# Mutating a minibinder against a flavodoxin-like domain

The target was a flavodoxin-like domain-containing protein from Thermodesulfobacteriota, possibly represented here by a single domain.

Target sequence: MKVLVTYFSQSGNTEKIAKAIYEEAAKAHTAELKKLEDVSPDEAAGYDVLFIGSPLHSANLAAPVKECLGALKPAAGRKMALFITHFAPAYPGQEMDEFAEPAKAACEKNGMEYKGCFDCQGYLADALHEMVKNKIGLDDEAWAGMVEQMTGRPNGEDEANAQAFAKTVLD

Starting binder, 75 residues: GKEEILEKLAKDFGPEAALAIEIVSSVLFGEEPPKDVTLEQIKSANKVIREGDLPPEVKKEAYKILFVHIEREFF

Predicted structure:
Amino acid sequence: MKVLVTYFSQSGNTEKIAKAIYEEAAKAHTAELKKLEDVSPDEAAGYDVLFIGSPLHSANLAAPVKECLGALKPAAGRKMALFITHFAPAYPGQEMDEFAEPAKAACEKNGMEYKGCFDCQGYLADALHEMVKNKIGLDDEAWAGMVEQMTGRPNGEDEANAQAFAKTVLD
Amino acid sequence: GKEEILEKLAKDFGPEAALAIEIVSSVLFGEEPPKDVTLEQIKSANKVIREGDLPPEVKKEAYKILFVHIEREFF
């Protein structure tokens, strides 16, 4: 199959998972890895399987990702899968289903099969810590606990889980 | 048991323990965490979980749930 892995990423979390998915897809398929800004709707329509990655922004997919999903061309019989990175350790499955709704809607509109969503924890860039800590107003101990939970994420196990998800989508 | 942990939080902290009790109840009984929380509730819950007489493993799991609320509402 011809596979596109595309993503929006500012801090590198989503990019790291996109690279892991690409490496898995490339083992047995013709795969490409592209930043979302480098993909046109016409180009995306040329792939058999589309992996789209987004960070979680304000309990939503990133705006560029939602815009891309809304602009997709009809692609009957083709497959889409979503991957999301977030800062909390885990979300309940019902919340992840809510975040995935724009992808499910895009698939329904364009005749595509929605293959599901992978998600994992990532790390808030060090440069953002003081701004975000001050915005929330947590004390130093609570803030340090949050940072500890996300330190080192996405890790090698997260990447392996993303590859297992990619295998499932590509079967 | 598990009910006594929740009763002690309510006794020690009063009404400010409400969200913390819901979160700890989710940990102890495998229930779905609460939704649609406020910043004041999050701050109160953080204090109660930190200062409350809770098993360390319960505190750790409660902080994970609290982080979901923080990210969902404020990131």

The site centred on the target's Phe87–Tyr91 loop and nearby nonpolar residues, including Val132, Ile136 and Met146, with acidic flanks at Glu95, Glu98 and Asp139. The binder approached mainly through helix 4. All structures and effects on binding described here were computed, not measured. Each variant was made from the best design so far, called the parent.

## Glu71→Lys

Glu71→Lys was predicted to diminish binding. From helix 4, the glutamate had rested against the target's His86, Phe87 and Tyr91, hydrogen bonding to Tyr91 and the backbone of Phe87 and Ala88. The lysine variant could not be placed reliably, plausibly because an ammonium group cannot accept hydrogen bonds as a carboxylate does.

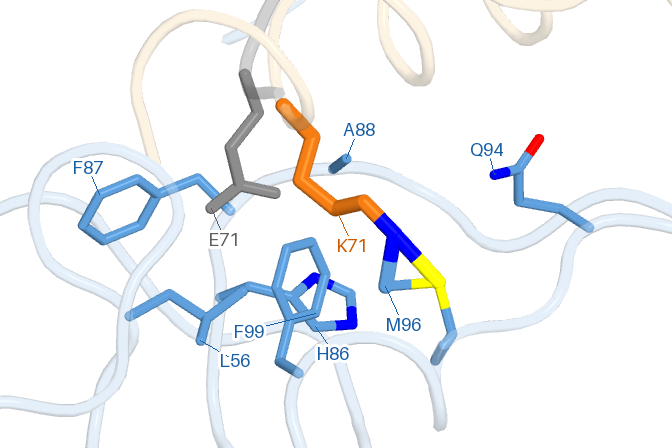
Glu71→Lys, with the old side chain gray, the new one orange, and target residues including His86, Phe87 and Ala88 blue. The close-ups each come from a single predicted structure, whose polar contacts are dashed; only those that persist from model to model count as bonds in the text.

## Asn46→Tyr and Phe75→Tyr

Together, Asn46→Tyr and Phe75→Tyr were predicted to be damaging. Asn46, in helix 3, had only grazed the target, whereas the C-terminal Phe75 lay among target Phe87, Leu124, Val132, Ile136 and Met146. No dependable complex emerged. A hydroxyl may be unwelcome in that greasy patch, though the added bulk at 46 could also have been responsible.

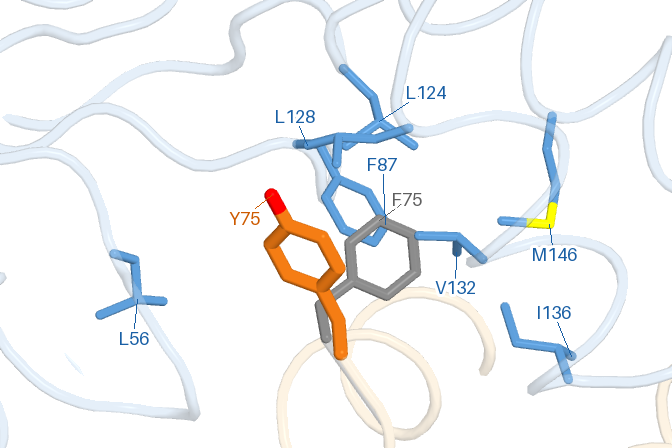
Phe75→Tyr among target Phe87, Leu124, Val132 and Ile136.

## Lys35→Leu and Phe67→Asn

Predicted binding diminished with Lys35→Leu and Phe67→Asn. The binder's loop lysine had formed a salt bridge with target Glu98, and Phe67 on helix 4 had covered target Phe87, Ala88, Pro89, Met146 and Gln149. The binding mode became uncertain, and losing either the charge or the ring could explain it.

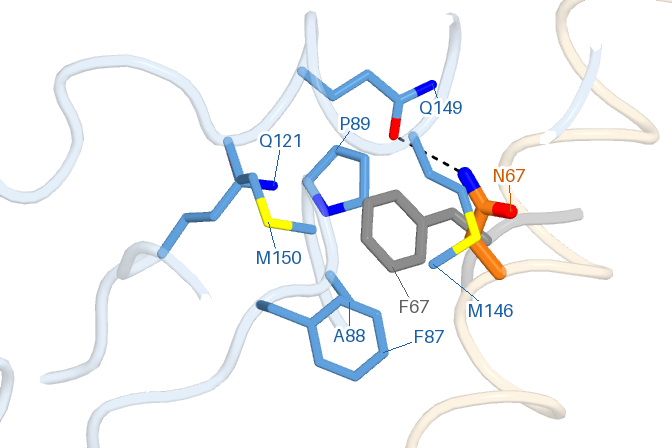
Phe67→Asn beside target Phe87, Pro89 and Met146.

## Phe75→Leu

Phe75→Leu was predicted to boost binding, and this variant became the parent. Leucine kept contact with target Phe87 and Val132 while reaching less of the patch than the ring had. Elsewhere, binder Leu39, Asn46 and Phe67 gained packing against target Ile136, Leu138 and Met150, respectively. The smaller, still nonpolar terminus may have let the helices settle closer.

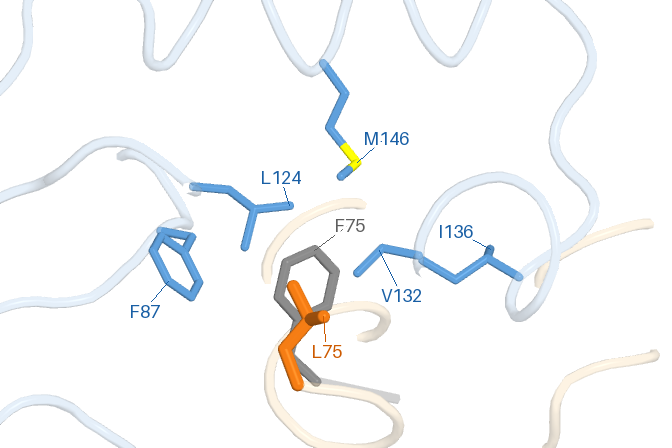
Phe75→Leu with target Phe87, Leu124 and Val132.

## Arg50→Ser

On this parent, Arg50→Ser was predicted to be damaging. The helix 3 arginine had paired with target Asp139, which a short, neutral serine cannot do, and the variant had no well-defined placement. The charge or reach of this peripheral residue apparently mattered.

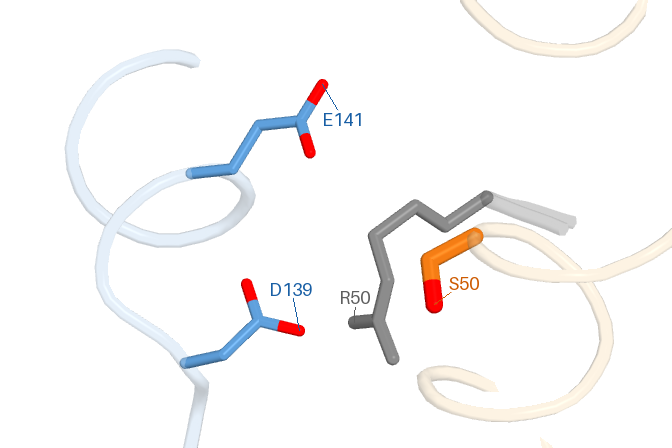
Arg50→Ser opposite target Asp139 and Glu141.

## His69→Lys

His69→Lys was predicted to be tolerated, with binding essentially unchanged, and was not kept. The helix 4 histidine had made no stable contact, and lysine merely brushed target Glu95. Binder Arg72 gained a salt bridge to target Glu98 and packing on Phe99, while binder Phe67 lost target Met150, so the shifts may have cancelled.

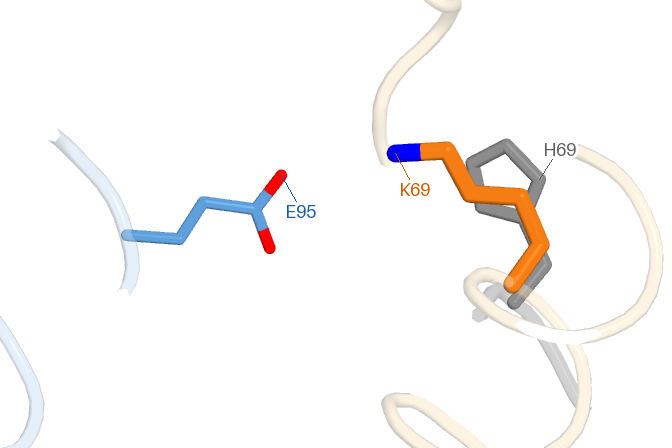
His69→Lys near target Glu95.

## Glu32→Asp and Glu71→Lys

Combining Glu32→Asp with Glu71→Lys was predicted to diminish binding sharply. The binder's loop residue Glu32 had only skimmed target Gln94, while Glu71 was hydrogen bonded into the central loop. The model found no convincing arrangement. Lys71 was the likelier cause, having been unfavorable alone.

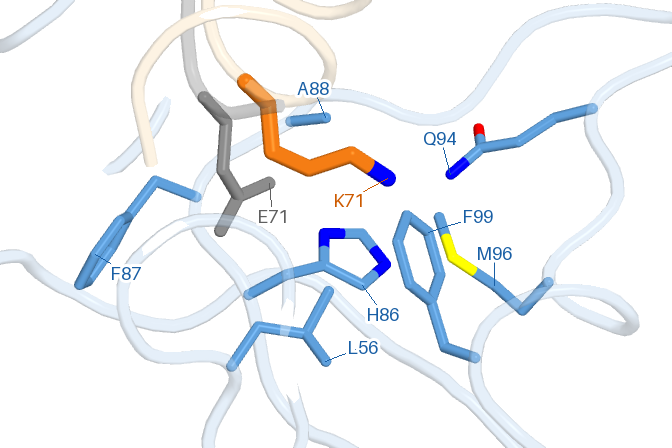
Glu71→Lys with target His86, Phe87 and Ala88.

## Glu71→His and Arg72→Asn

The neighboring mutations Glu71→His and Arg72→Asn were predicted to be damaging. They removed both the carboxylate that engaged the target's loop and the arginine that paired with target Glu95, leaving the docking unresolved. Polarity alone seemed a poor substitute for these charges, although their contributions could not be separated.

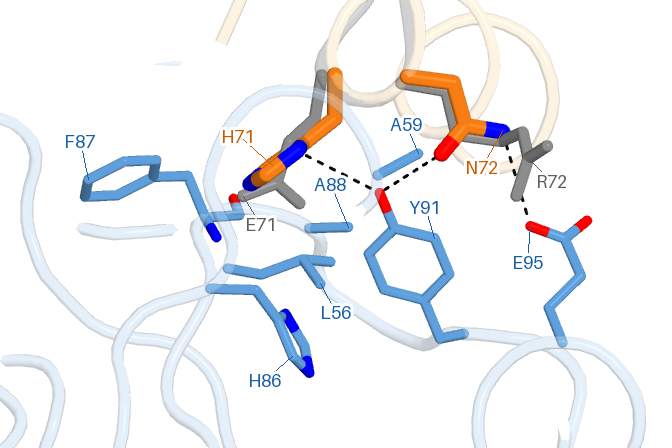
Glu71→His and Arg72→Asn facing target Phe87, Tyr91 and Glu95.

## Phe67→Leu and Glu71→Asn

Predicted binding fell steeply with Phe67→Leu and Glu71→Asn. The binder's ring had spanned from the target's loop to Met146 and Met150, with Glu71 a helical turn away. Leucine offers less surface, and asparagine is shorter than glutamate and uncharged. Without a trustworthy structure, either shortfall remained a candidate.

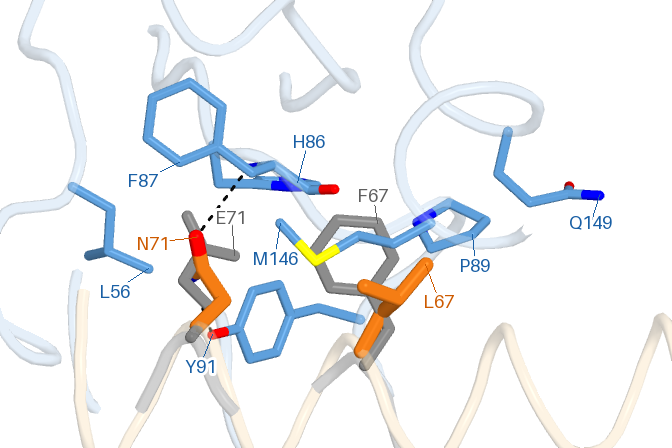
Phe67→Leu and Glu71→Asn against target Phe87, Pro89, Tyr91 and Met146.

## Lys43→Glu and Tyr63→Trp

Lys43→Glu with Tyr63→Trp was predicted to be severely damaging. Lys43 on helix 3 had lightly touched target Ile136 and Gly137, and Tyr63 on helix 4 just reached target Gln149. Such faint contacts did not explain why the complex became so uncertain. Repulsion from the acidic flank or crowding by the indole was conceivable.

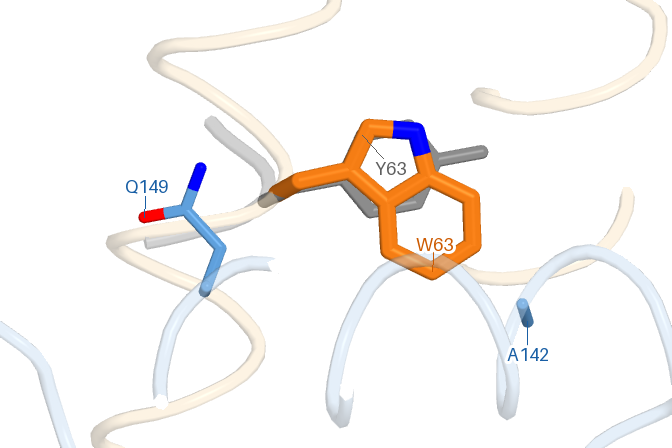
Tyr63→Trp near target Ala142 and Gln149.

## Ile42→Leu and Lys43→Gln

Ile42→Leu and Lys43→Gln were predicted to be advantageous, and both were carried forward. These helix 3 positions had scarcely engaged the target. Now both packed against target Ile136, and Gln43 hydrogen bonded to the backbone of target Lys135. Binder Asn46 also gained a hydrogen bond to the backbone of target Gly137. This closer fit apparently outweighed losses that included the salt bridge from binder Arg50 to target Asp139, but neither mutation could be credited alone.

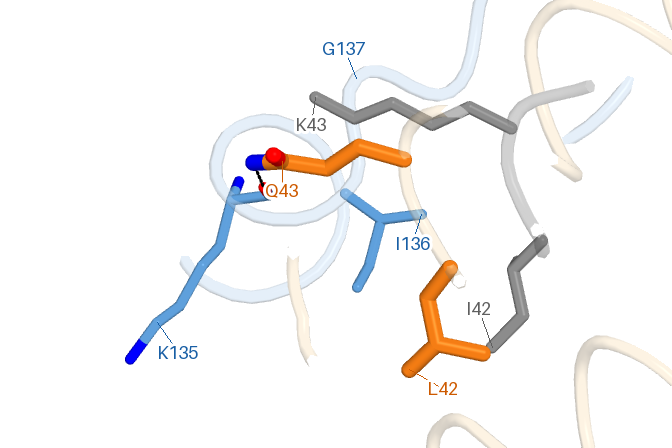
Ile42→Leu and Lys43→Gln beside target Lys135, Ile136 and Gly137.

## Leu42→Asn and Leu75→Phe

Leu42→Asn with Leu75→Phe left predicted binding about level, so the parent stood. Asn42 lost the contact with target Ile136. Phe75, however, reached target Val132, Ile136 and Met146 as well as Phe87, where this parent's leucine had touched Phe87 and Leu124. The ring may have compensated for the loss at 42, suggesting that the best size at 75 depended on context.

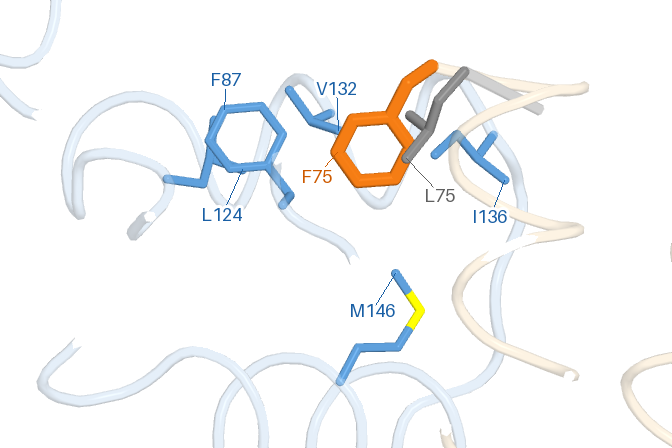
Leu75→Phe, with the old binder laid onto the new pose, among target Phe87, Val132, Ile136 and Met146.

## Leu39→Phe and Phe67→Pro

Leu39→Phe and Phe67→Pro were predicted to diminish binding greatly. Leu39 on helix 3 had leaned on target Lys135, and Phe67 on the target's loop and methionines. No credible pose remained. Proline was the natural suspect, since it removes the ring and tends to disrupt helices, but it was not tested alone.

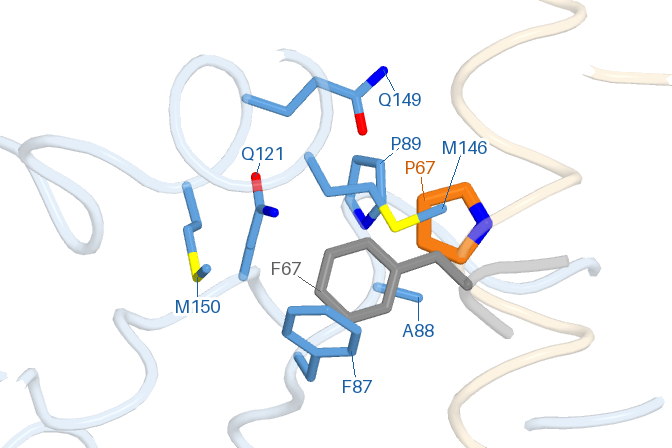
Phe67→Pro with target Phe87, Pro89, Met146 and Met150.

## His69→Lys and Phe74→Leu

His69→Lys together with Phe74→Leu was predicted to boost binding greatly, giving a new parent. Where histidine had made no lasting contact, Lys69 formed a salt bridge with target Glu95, which binder Lys35 now touched as well. At the end of helix 4, Leu74 kept the phenylalanine's contact with target Lys135 and added Ile136, perhaps because a branched side chain fitted more snugly. Lys69 had been neutral in an earlier parent, so the gain could have come from Leu74, the combination or the changed background.

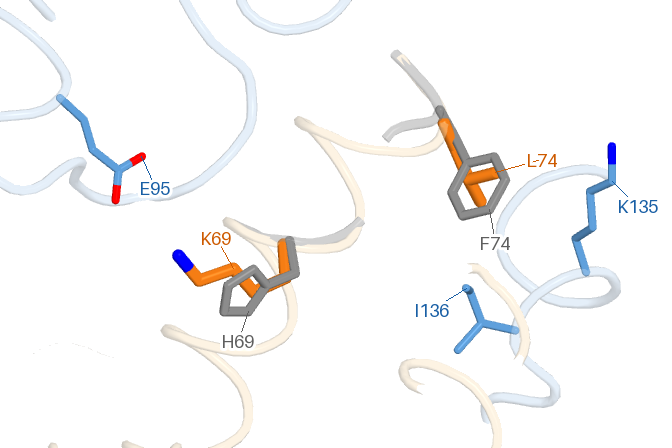
His69→Lys and Phe74→Leu with target Glu95, Lys135 and Ile136.

## Tyr63→Leu and Arg72→Lys

The pair Tyr63→Leu and Arg72→Lys was predicted to be very damaging. Tyr63 had by now settled against target Ala142 and Met146, whereas leucine only grazed Gln149. Lys72 preserved the salt bridge to target Glu95 but lost arginine's contact with Phe99, and binder Lys35 parted from target Glu95 and Glu98. Conserving charge was not enough here, probably because shape mattered at one or both positions.

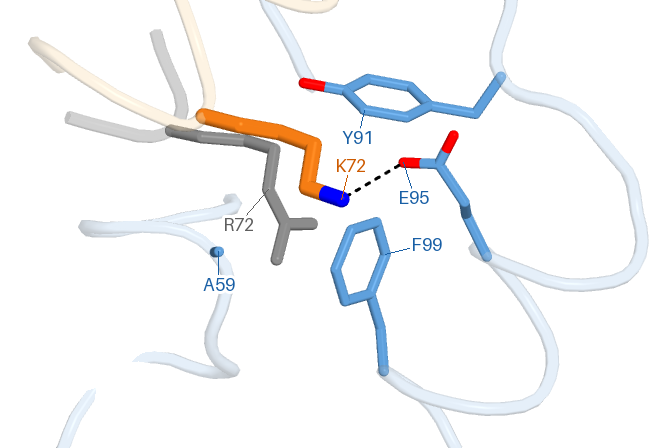
Arg72→Lys among target Ala59, Tyr91, Glu95 and Phe99.

## Glu32→Thr and Glu71→Tyr

A large loss of binding was predicted for Glu32→Thr with Glu71→Tyr. Binder Glu32 had been only marginally in contact with target Pro92 and Gln94. The lack of a settled complex more likely reflected position 71, where a bulky, neutral ring replaced the hydrogen-bonded carboxylate.

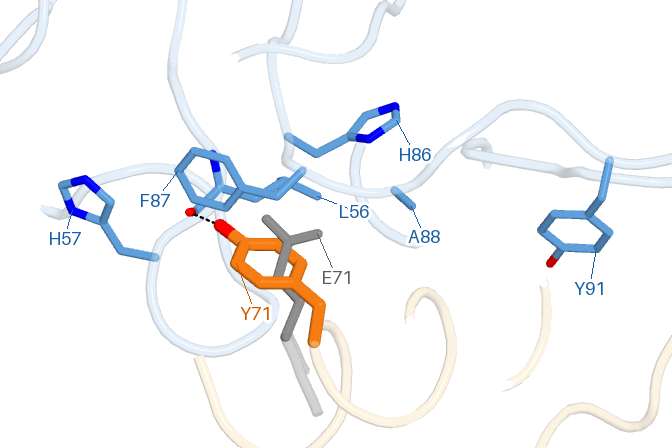
Glu71→Tyr against target His86, Phe87, Ala88 and Tyr91.

## Gln43→Lys and Phe67→Gly

Gln43→Lys and Phe67→Gly were predicted to diminish binding severely. The binder gave up the amide that bonded to target Lys135 and the entire side chain at 67, and its position became indeterminate. Earlier parents had docked with Lys43, which pointed toward glycine, a poor helix former that would leave nonpolar target surface uncovered.

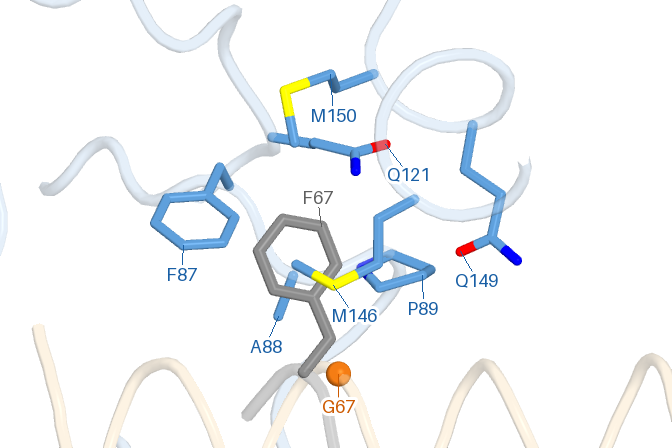
Phe67→Gly beside target Phe87, Pro89, Met146 and Met150.

## Phe67→Tyr and Arg72→Met

Phe67→Tyr with Arg72→Met was predicted to be strongly damaging. Tyr67 hydrogen bonded to the backbone of target Ala142 but abandoned Phe87, Ala88, Pro89 and Met150, as though satisfying the hydroxyl had drawn the ring away. Met72 retained packing against target Ala59, Tyr91 and Phe99 without the salt bridge to Glu95. Either change could have been costly.

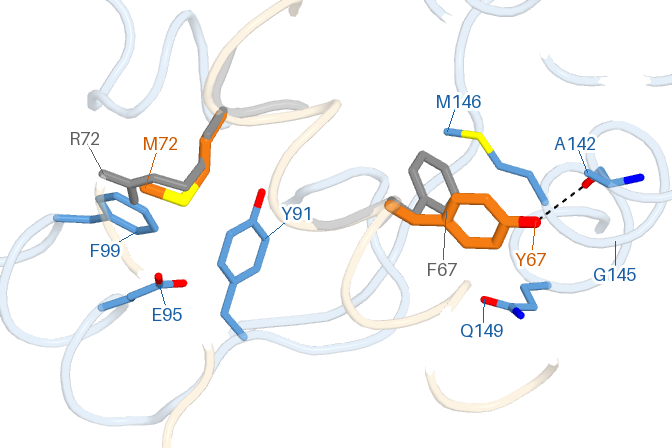
Phe67→Tyr and Arg72→Met with target Tyr91, Glu95, Ala142 and Met146.

## The resulting design

The best design came from the His69→Lys and Phe74→Leu variant, which also carried Ile42→Leu, Lys43→Gln and Phe75→Leu. It was predicted to bind far better than the start, with a confidently modelled interface.

Final sequence: GKEEILEKLAKDFGPEAALAIEIVSSVLFGEEPPKDVTLEQLQSANKVIREGDLPPEVKKEAYKILFVKIERELL

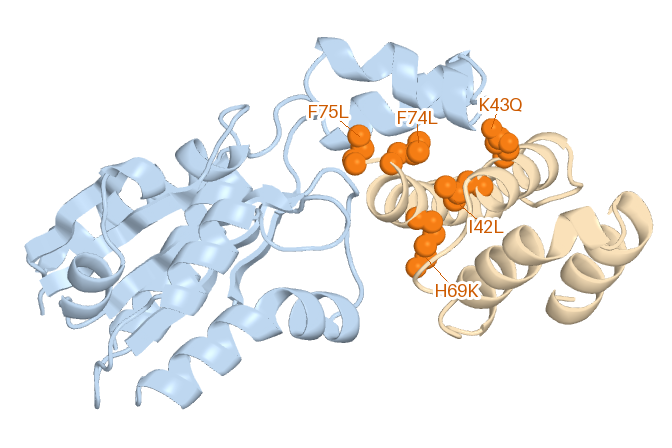
The final complex, with the target pale blue, the binder pale orange and the side chains that differ from the start as orange spheres.

## What this target wants from a binder

The predictions favored a core on binder helix 4: glutamate at 71 to hydrogen bond with the target's Phe87–Tyr91 loop, phenylalanine at 67 to span that loop and the methionines, and arginine at 72 to combine packing with a salt bridge to target Glu95. Every variant altering these positions fared worse, though only 71 was changed alone.

Around that core, they favored leucines at binder positions 42, 74 and 75 against the nonpolar patch, Gln43 and Asn46 along exposed target backbone, and retention of Tyr63. Basic side chains at 35, 50 and 69 suited the acidic flanks.

They argued against reversing the charge at 71 or trimming Arg50 to serine. With less certainty, because the mutations came in pairs, they also disfavored small, polar or helix-breaking residues at 67, an acid at 43, and hydroxyls on the rings at 67 and 75.